Engineer: Which surface does this minibinder cover on its target, a DUF4402 domain-containing protein from Bacteroidota?

Target: MVSTYQNLNFGTFCYGSGSGTTVTIDPFGARSSTGDIILIGSSFSAALYDVEAIPGTIVNIVNGPDAILTGSNGGTMTLHIGNSNPQSPFVTTGAHTAVNIGGTLQVGSSVANPSGIYGGTFSVTFIQE

Starting binder: MSVVEQDVNAEFLKFDDISPEYRLARMSEGDYVLLKFDENGKLLSIEIIDEEEAEEVVEEVAQ

Co-folded model of the target and the binder:
């Protein structure tokens, strides 16, 4: 049984003046950026899951395809689903295991994307054996 | 095997250049972000301010 507890949230950011346009949340919850992205505020998070399994279960994680975030005022950004913590595969030691998954957001061109809230969904497969 | 769907979110702000030193953007929650730059274009600070404070900054730089 896998339940979701926390969205993958890249928080608030803007362009400075250049190119190179990604924001990354690592599986430990740290946020960073490439290029000329200015990161704003402290509201961001990795995705959080609860994996319920009999202790000693081997769990493997398979990321789904890149996901598209659609802007509230138009525009799109692309999510590349990242690594997990615990790293896949792992062996459960209790009935409940917290798993964080990060990702990299390709923000795209400042010309193409208006201000707004960008949202979407992505899929991750948990294989228990 | 479990296929799990999860939400992903981001907020992207485009700033208005209200002067060579100041850029301002409204956040979706109603507050504003104010960026301040030096004469060489180096970012000095990032502040989250309310609407009243944002109006004061706009009035100040318009003079």
């Amino acid at each position: 049984m896998v339940s979701t507890y926390q969205n993958l949230n890249f928080g608030t950011f803007c362009y400075g003046s250049g190119s190179g346009t990604t924001v990354t949340i690592d599986p430990f919850g740290a946020r960073s950026s490439t290029g000329d992205i200015i990161l704003i505020g402290s509201s961001f998070s990795a995705a959080l899951y609860d994996v319920e399994a009999i202790p000693g279960t081997i769990v493997n994680i398979v990321n789904g395809p890149d996901a598209i975030l659609t802007g509230s005022n138009g525009g799109t950004m692309t999510l590349h689903i990242g690594n997990s913590n615990p790293q896949s595969p792992f062996v459960t030691t209790g009935a409940h295991t917290a798993v964080n998954i990060g990702g990299t957001l390709q923000v795209g061109s400042s010309v193409a994307n208006p201000s707004g809230i960008y949202g979407g969904t992505f899929s991750v497969t948990f294989i228990q054996e | 095997m479990s296929v799990v769907e999860q939400d992903v979110n981001a907020e992207f702000l485009k700033f208005d250049d209200i002067s060579p030193e100041y850029r301002l953007a409204r956040m979706s929650e109603g507050d504003y972000v104010l960026l301040k730059f030096d004469e060489n274009g180096k970012l000095l600070s990032i502040e989250i301010i309310d609407e009243e404070e944002a109006e004061e900054v706009v009035e100040e730089v318009a003079q």

Analyst: Its first strand lies between two target strands, pairing with Leu8 to Phe13 on one side and Gly116 to Phe126 on the other. Other binder residues touch a target loop at Ile38 and Ile40. Every structure and outcome here is a computational prediction, with no assay behind it.

Engineer: What does M1S+S2V+D7P+A10G do at the start of the chain?

Analyst: It is expected to leave affinity about the same, so the starting design stays. Binder Ser1 loses target Thr125, and Gly10 loses target Phe13, but the backbone hydrogen bonds at positions 2, 7 and 10 survive.

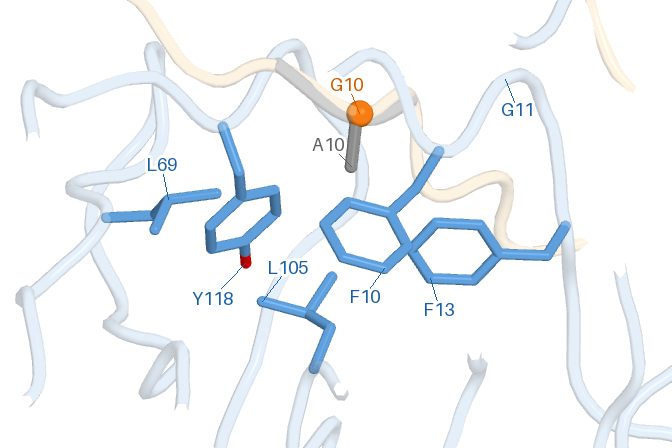
A10G appears near target Phe13 and Tyr118, with the old side chain gray, the new orange and target residues blue. These views use one predicted model apiece and draw its polar contacts as dashes; some don't hold up in repeat predictions, and the text doesn't count them.

Engineer: And F12G, farther along that strand?

Analyst: This mutation is predicted to stabilize the complex and is carried forward. Binder Phe12 lies against target Phe13, Tyr15, Met77 and Tyr118, among others, whereas glycine keeps only the backbone bond to Gly116. However, binder Phe15 gains backbone pairing with target Tyr15. Perhaps the ring crowds the site, and removing it lets the strands close together.

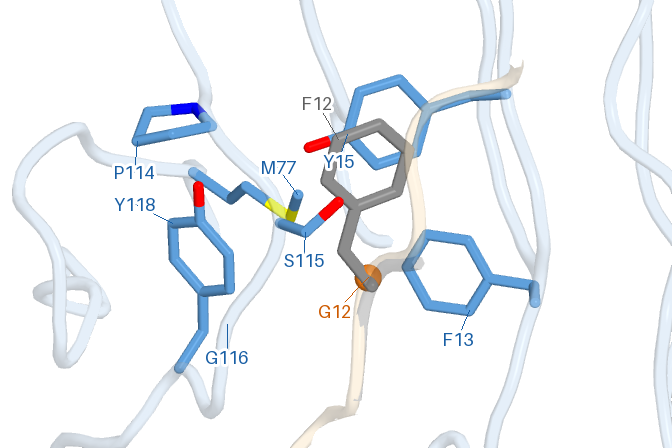
F12G is shown with target Tyr15, Met77 and Tyr118.

Engineer: How about E5D in the first strand?

Analyst: Expected affinity hardly moves, and Glu5 stays. The shorter acid trades a hydrogen bond to target Thr121 for one to Ser123, plausibly an even exchange between hydroxyl partners.

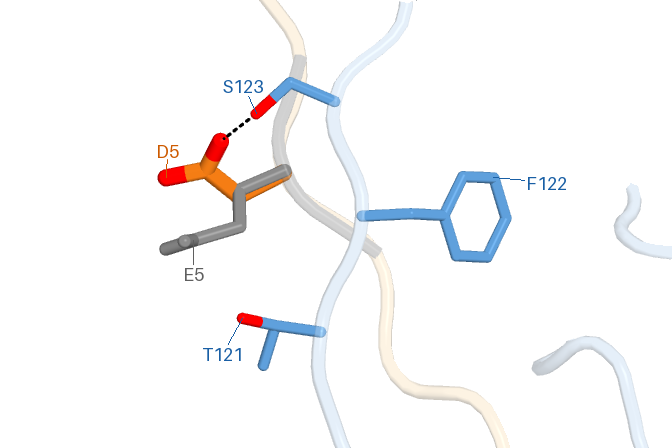
E5D is shown with target Thr121 and Ser123.

Engineer: What about E5N+Q6E+G12Y+I46V?

Analyst: That candidate is expected to reduce affinity and is dropped. Binder positions 5 and 6 lose side-chain hydrogen bonds, and Val46, in the fifth strand, only grazes target Ile40. Tyr12 refills the site while binder Leu13 loses its pairing with target Tyr15. Crowding would fit, though no mutation is isolated.

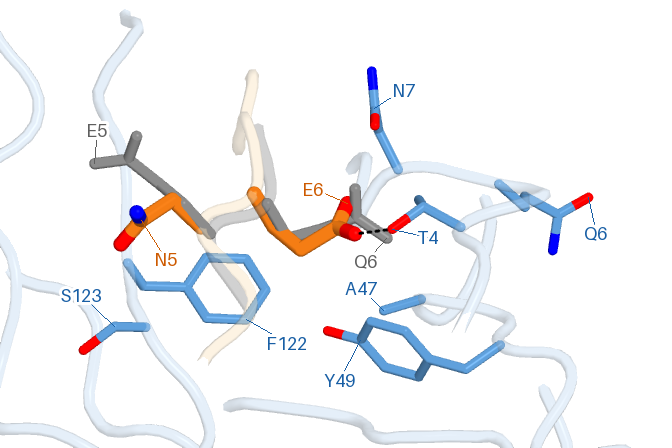
Q6E and E5N are shown with target Tyr49, Phe122 and Ser123.

Engineer: Does Q6H alone matter?

Analyst: Predicted stability is essentially unchanged, so Gln6 remains. Histidine, also a hydrogen-bond donor, preserves the bond to the backbone of target Gln6 and adds one to Tyr49, without evident benefit.

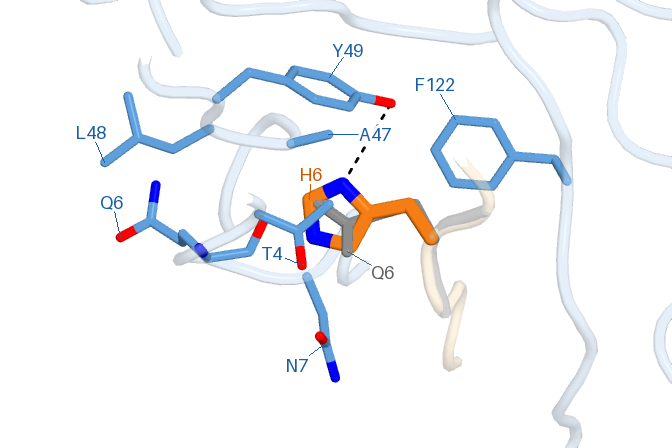
Q6H is shown with target Gln6, Tyr49 and Phe122.

Engineer: And E11Y, in the same strand?

Analyst: It is expected to neither enhance nor reduce affinity, and is set aside. Tyrosine gives up glutamate's hydrogen bond to target Thr12 but still lies against Thr12 and Ile117, with backbone pairing intact.

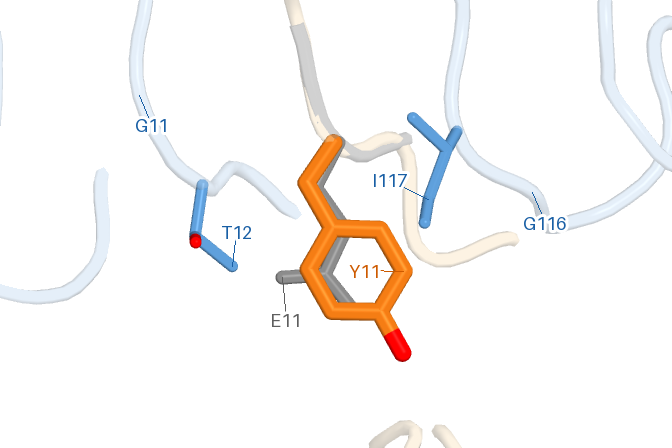
E11Y is shown with target Thr12 and Ile117.

Engineer: What if E5K reverses a charge?

Analyst: No real change in affinity is predicted, and Glu5 stays. Lysine loses the hydrogen bond to target Thr121 and makes only glancing contact, suggesting that bond contributes little.

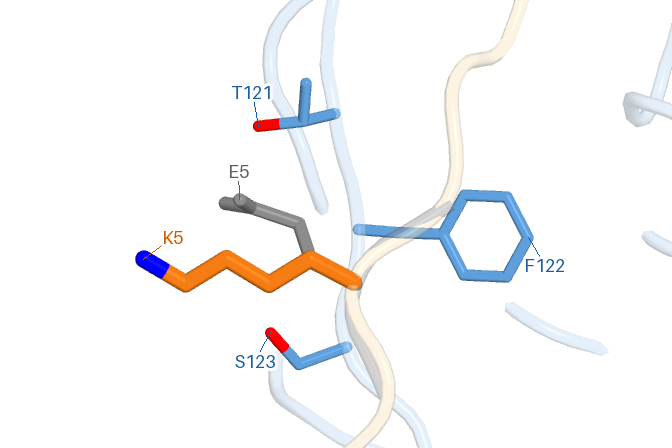
E5K is shown with target Thr121, Phe122 and Ser123.

Engineer: How does N9A+L13M+F15L+I46R fare?

Analyst: It is predicted to destabilize the complex and is discarded. Binder Ala9 keeps its pairing and Met13 reaches target Ile40, but Leu15, in the loop after the first strand, loses Gly16. Arg46 leaves target Ile40 for Ile38 and the Leu39 backbone. Which change costs most is unclear.

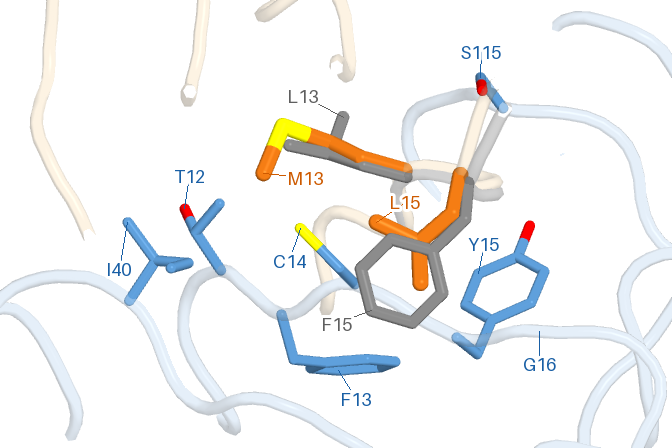
L13M and F15L are shown with target Cys14, Tyr15 and Ile40.

Engineer: And I46Q by itself?

Analyst: Affinity is expected to hold steady, and Ile46 stays. Glutamine still rests on target Ile40 and adds a hydrogen bond to the Leu39 backbone, so this position seems to tolerate a polar group.

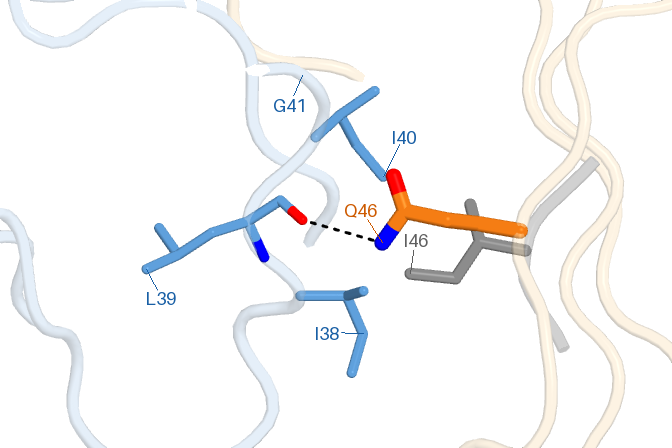
I46Q is shown with target Leu39 and Ile40.

Engineer: What comes of V8W+A25I+V33M+L43F, spread across three strands and a loop?

Analyst: It is predicted to destabilize the complex severely and is rejected. No reliable bound arrangement emerges, so the new contacts are unknown. Binder Val8 occupies a hydrophobic pocket lined by target Leu8, Phe10, Leu69, Leu79 and Phe122. Tryptophan may overfill it, but all four mutations add bulk.

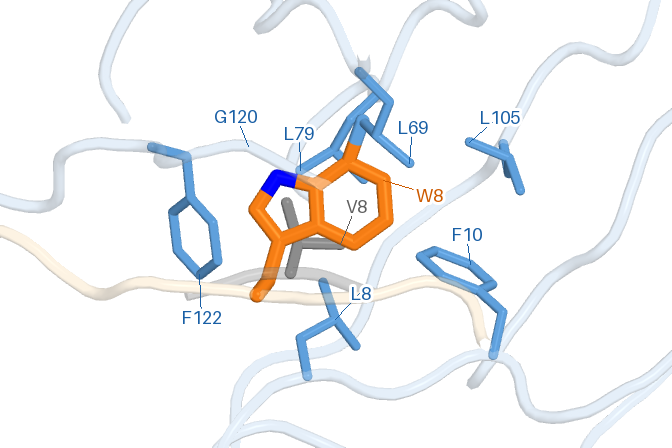
V8W is shown with target Phe10, Leu69, Leu79 and Phe122.

Engineer: What about R26V in the third strand?

Analyst: The complex is predicted to be about as stable, and Arg26 stays. Either side chain only brushes target Ser115, leaving little to gain or lose.

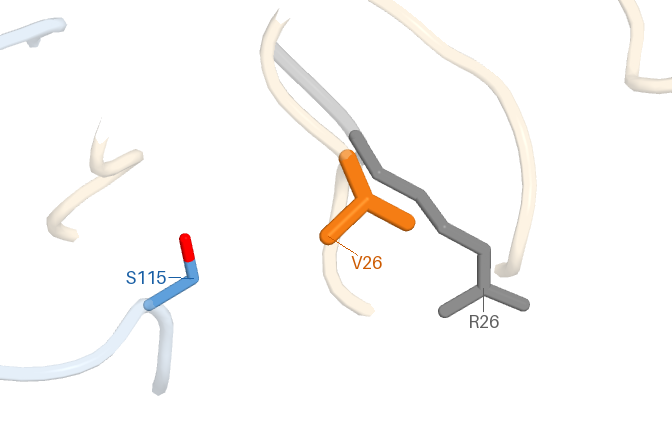
R26V is shown with target Ser115.

Engineer: And Q6D+D7K+V33A+L35I?

Analyst: Expected affinity is much the same, so none is adopted. Binder Asp6 bonds to target Tyr49 instead of the Gln6 backbone, and Lys7 keeps aspartate's contacts. In the fourth strand, Ala33 loses target Cys14 while Ile35 stays against Ile38.

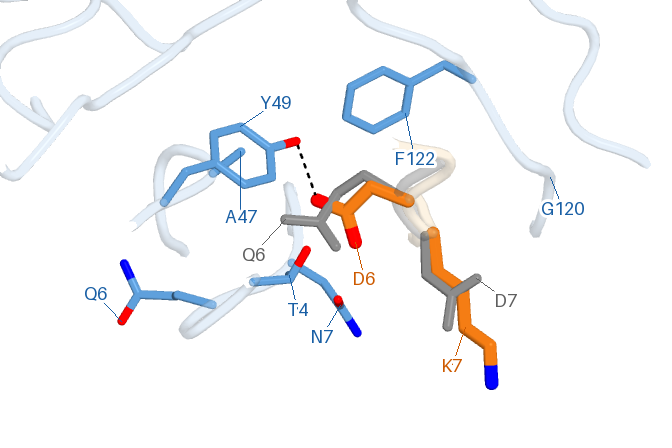
Q6D and D7K are shown with target Asn7, Tyr49 and Phe122.

Engineer: Does E11I make a difference?

Analyst: Hardly any is predicted for affinity, and Glu11 remains. Isoleucine loses the hydrogen bond to target Thr12 and contact with Ile117, yet still pairs with Gly11 and Phe13. The backbone probably matters most here.

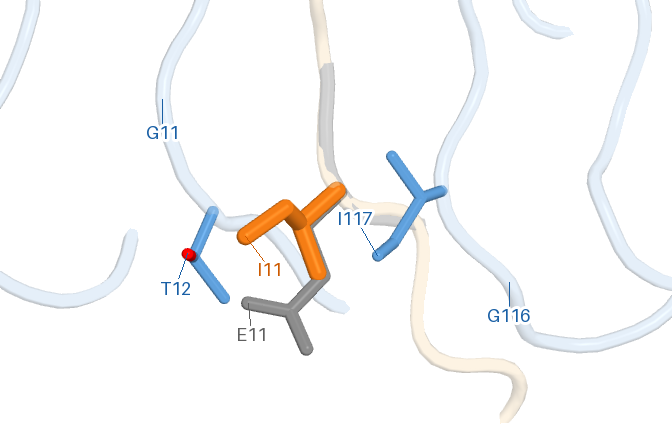
E11I is shown with target Thr12 and Ile117.

Engineer: How about D7A in the first strand?

Analyst: It is expected to enhance affinity and joins F12G in the best design so far. The contacts offer no explanation, since both residues touch target Asn7 and pair with Leu8. Shedding aspartate, which suits strands poorly and is costly to bury, might help, although proline and lysine bring no predicted gain in their combinations.

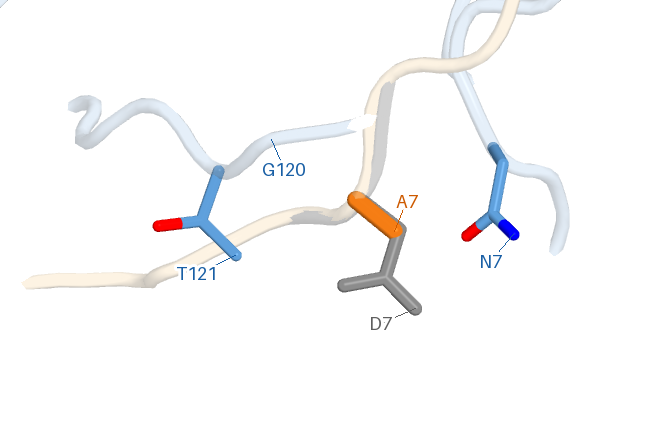
D7A is shown with target Asn7, Gly120 and Thr121.

Engineer: And its neighbor, with V8M?

Analyst: Predicted stability stays level, so Val8 is retained. Methionine loses target Phe10 but reaches Ala67 and Thr121. Its flexibility may let it adapt to the pocket.

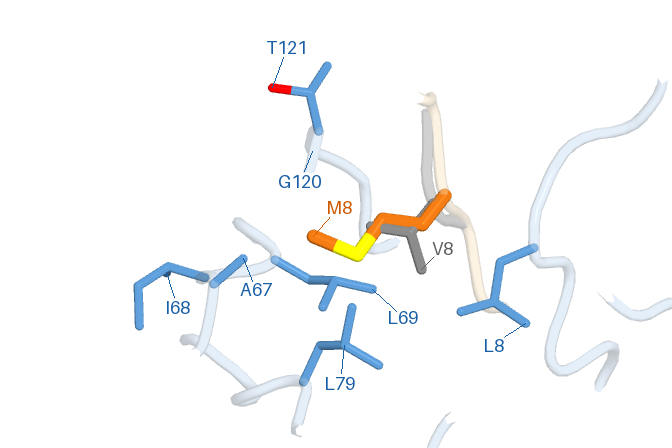
V8M is shown with target Leu8, Ala67 and Leu69.

Engineer: What does M1S+V3T+K14Q+F15W do?

Analyst: This candidate is expected to enhance affinity greatly, and all four mutations are carried forward. Binder Ser1 loses target Thr125, but Thr3's hydroxyl now hydrogen-bonds to it. At the strand's other end, Gln14's amide bonds to the backbones of target Ser110 and Ser115. Trp15 loses backbone pairing with target Tyr15, but its broader ring reaches Asp36 and Ile38. Both ends seem better anchored, though no single mutation can take the credit.

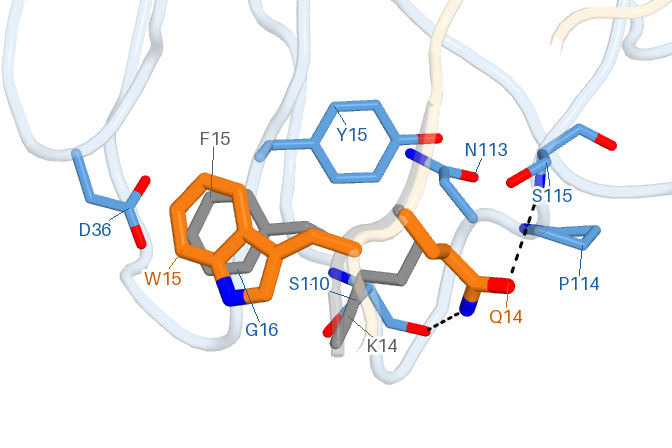
K14Q and F15W are shown with target Tyr15, Asp36, Ser110 and Ser115.

Engineer: And E5K+E11F+L13F+W15M on top of that?

Analyst: Reduced affinity is expected, so it is dropped. Binder Lys5 and Phe11 lose hydrogen bonds that seem dispensable in earlier candidates. Phe13 loses target Cys14, and Met15 loses Gly16 and Asp36 while regaining backbone pairing. Poorer packing at these last two positions is a plausible but unproven cause.

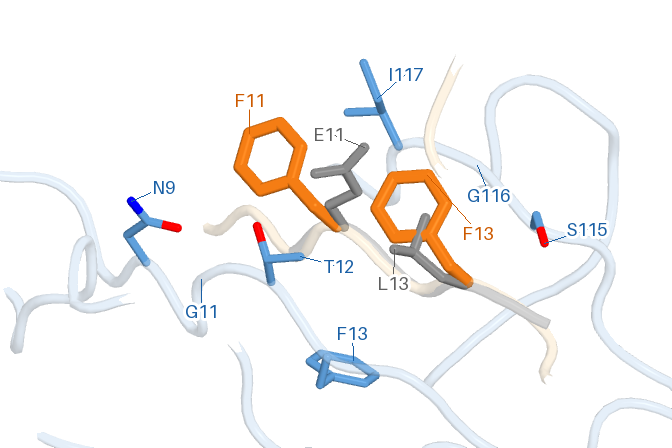
E11F and L13F are shown with target Thr12, Phe13 and Ile117.

Engineer: What about S2A+E5K+V8F+I46L?

Analyst: The prediction is that it sharply destabilizes the complex, and it is rejected. Without a trustworthy bound structure, contacts cannot be compared. Binder positions 2, 5 and 46 tolerate other substitutions, so suspicion falls on the ring introduced at the Val8 pocket.

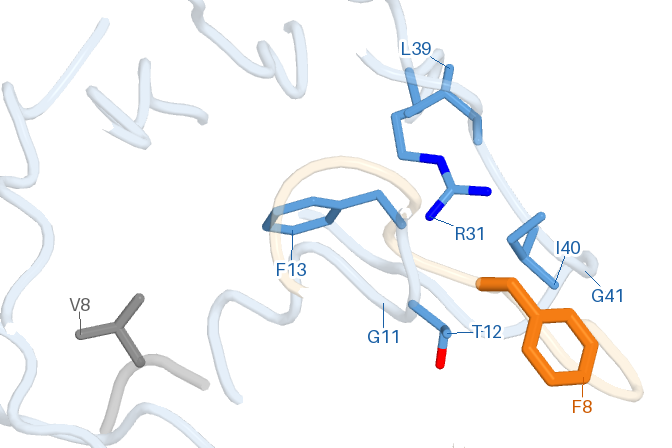
V8F is overlaid on the earlier design's pose, with target Thr12, Phe13 and Ile40 drawn.

Engineer: And V8Y alone?

Analyst: It is expected to reduce affinity, so Val8 stays. Tyrosine loses target Phe10, reaches Ala67 and hydrogen-bonds to the Ile68 backbone. Since methionine also loses Phe10 without a predicted penalty, the rigid ring is the likelier problem, consistent with the tryptophan and phenylalanine candidates.

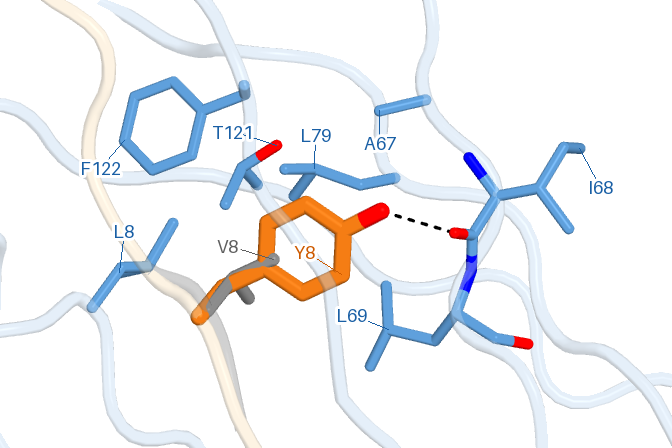
V8Y is shown with target Ile68, Leu69 and Phe122.

Engineer: Which design comes out best overall?

Analyst: The one carrying M1S+V3T+D7A+F12G+K14Q+F15W. It is expected to enhance affinity greatly over the start, and its interface is modelled with confidence.

Final binder: SSTVEQAVNAEGLQWDDISPEYRLARMSEGDYVLLKFDENGKLLSIEIIDEEEAEEVVEEVAQ

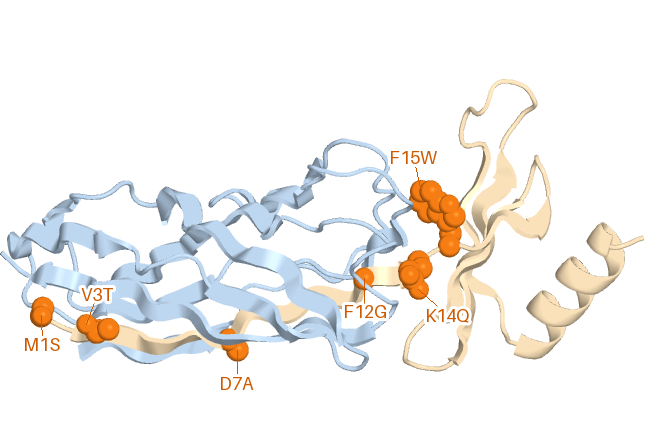
The final complex shows the target in pale blue, the binder in pale orange and changed side chains as orange spheres.

Engineer: So what does this target want from a binder?

Analyst: The predictions favor a strand that pairs along both edges, with backbone hydrogen bonds carrying much of the interface. Binder position 8 suits valine or methionine in the hydrophobic pocket, position 12 glycine and position 7 alanine. Thr3, Gln14 and Trp15 are favored as a group with Ser1, supplying hydrogen bonds at both ends and a broad ring against the target's Cys14, Tyr15 and Ile38.

Binder Val4, against target Tyr49 and Phe126, is never varied, so its needs are unknown. Positions 5, 6, 11, 26 and 46 accept the single substitutions tried. The predictions argue against aspartate at 7 and aromatic rings at 8 or 12, even where a ring touches more of the target.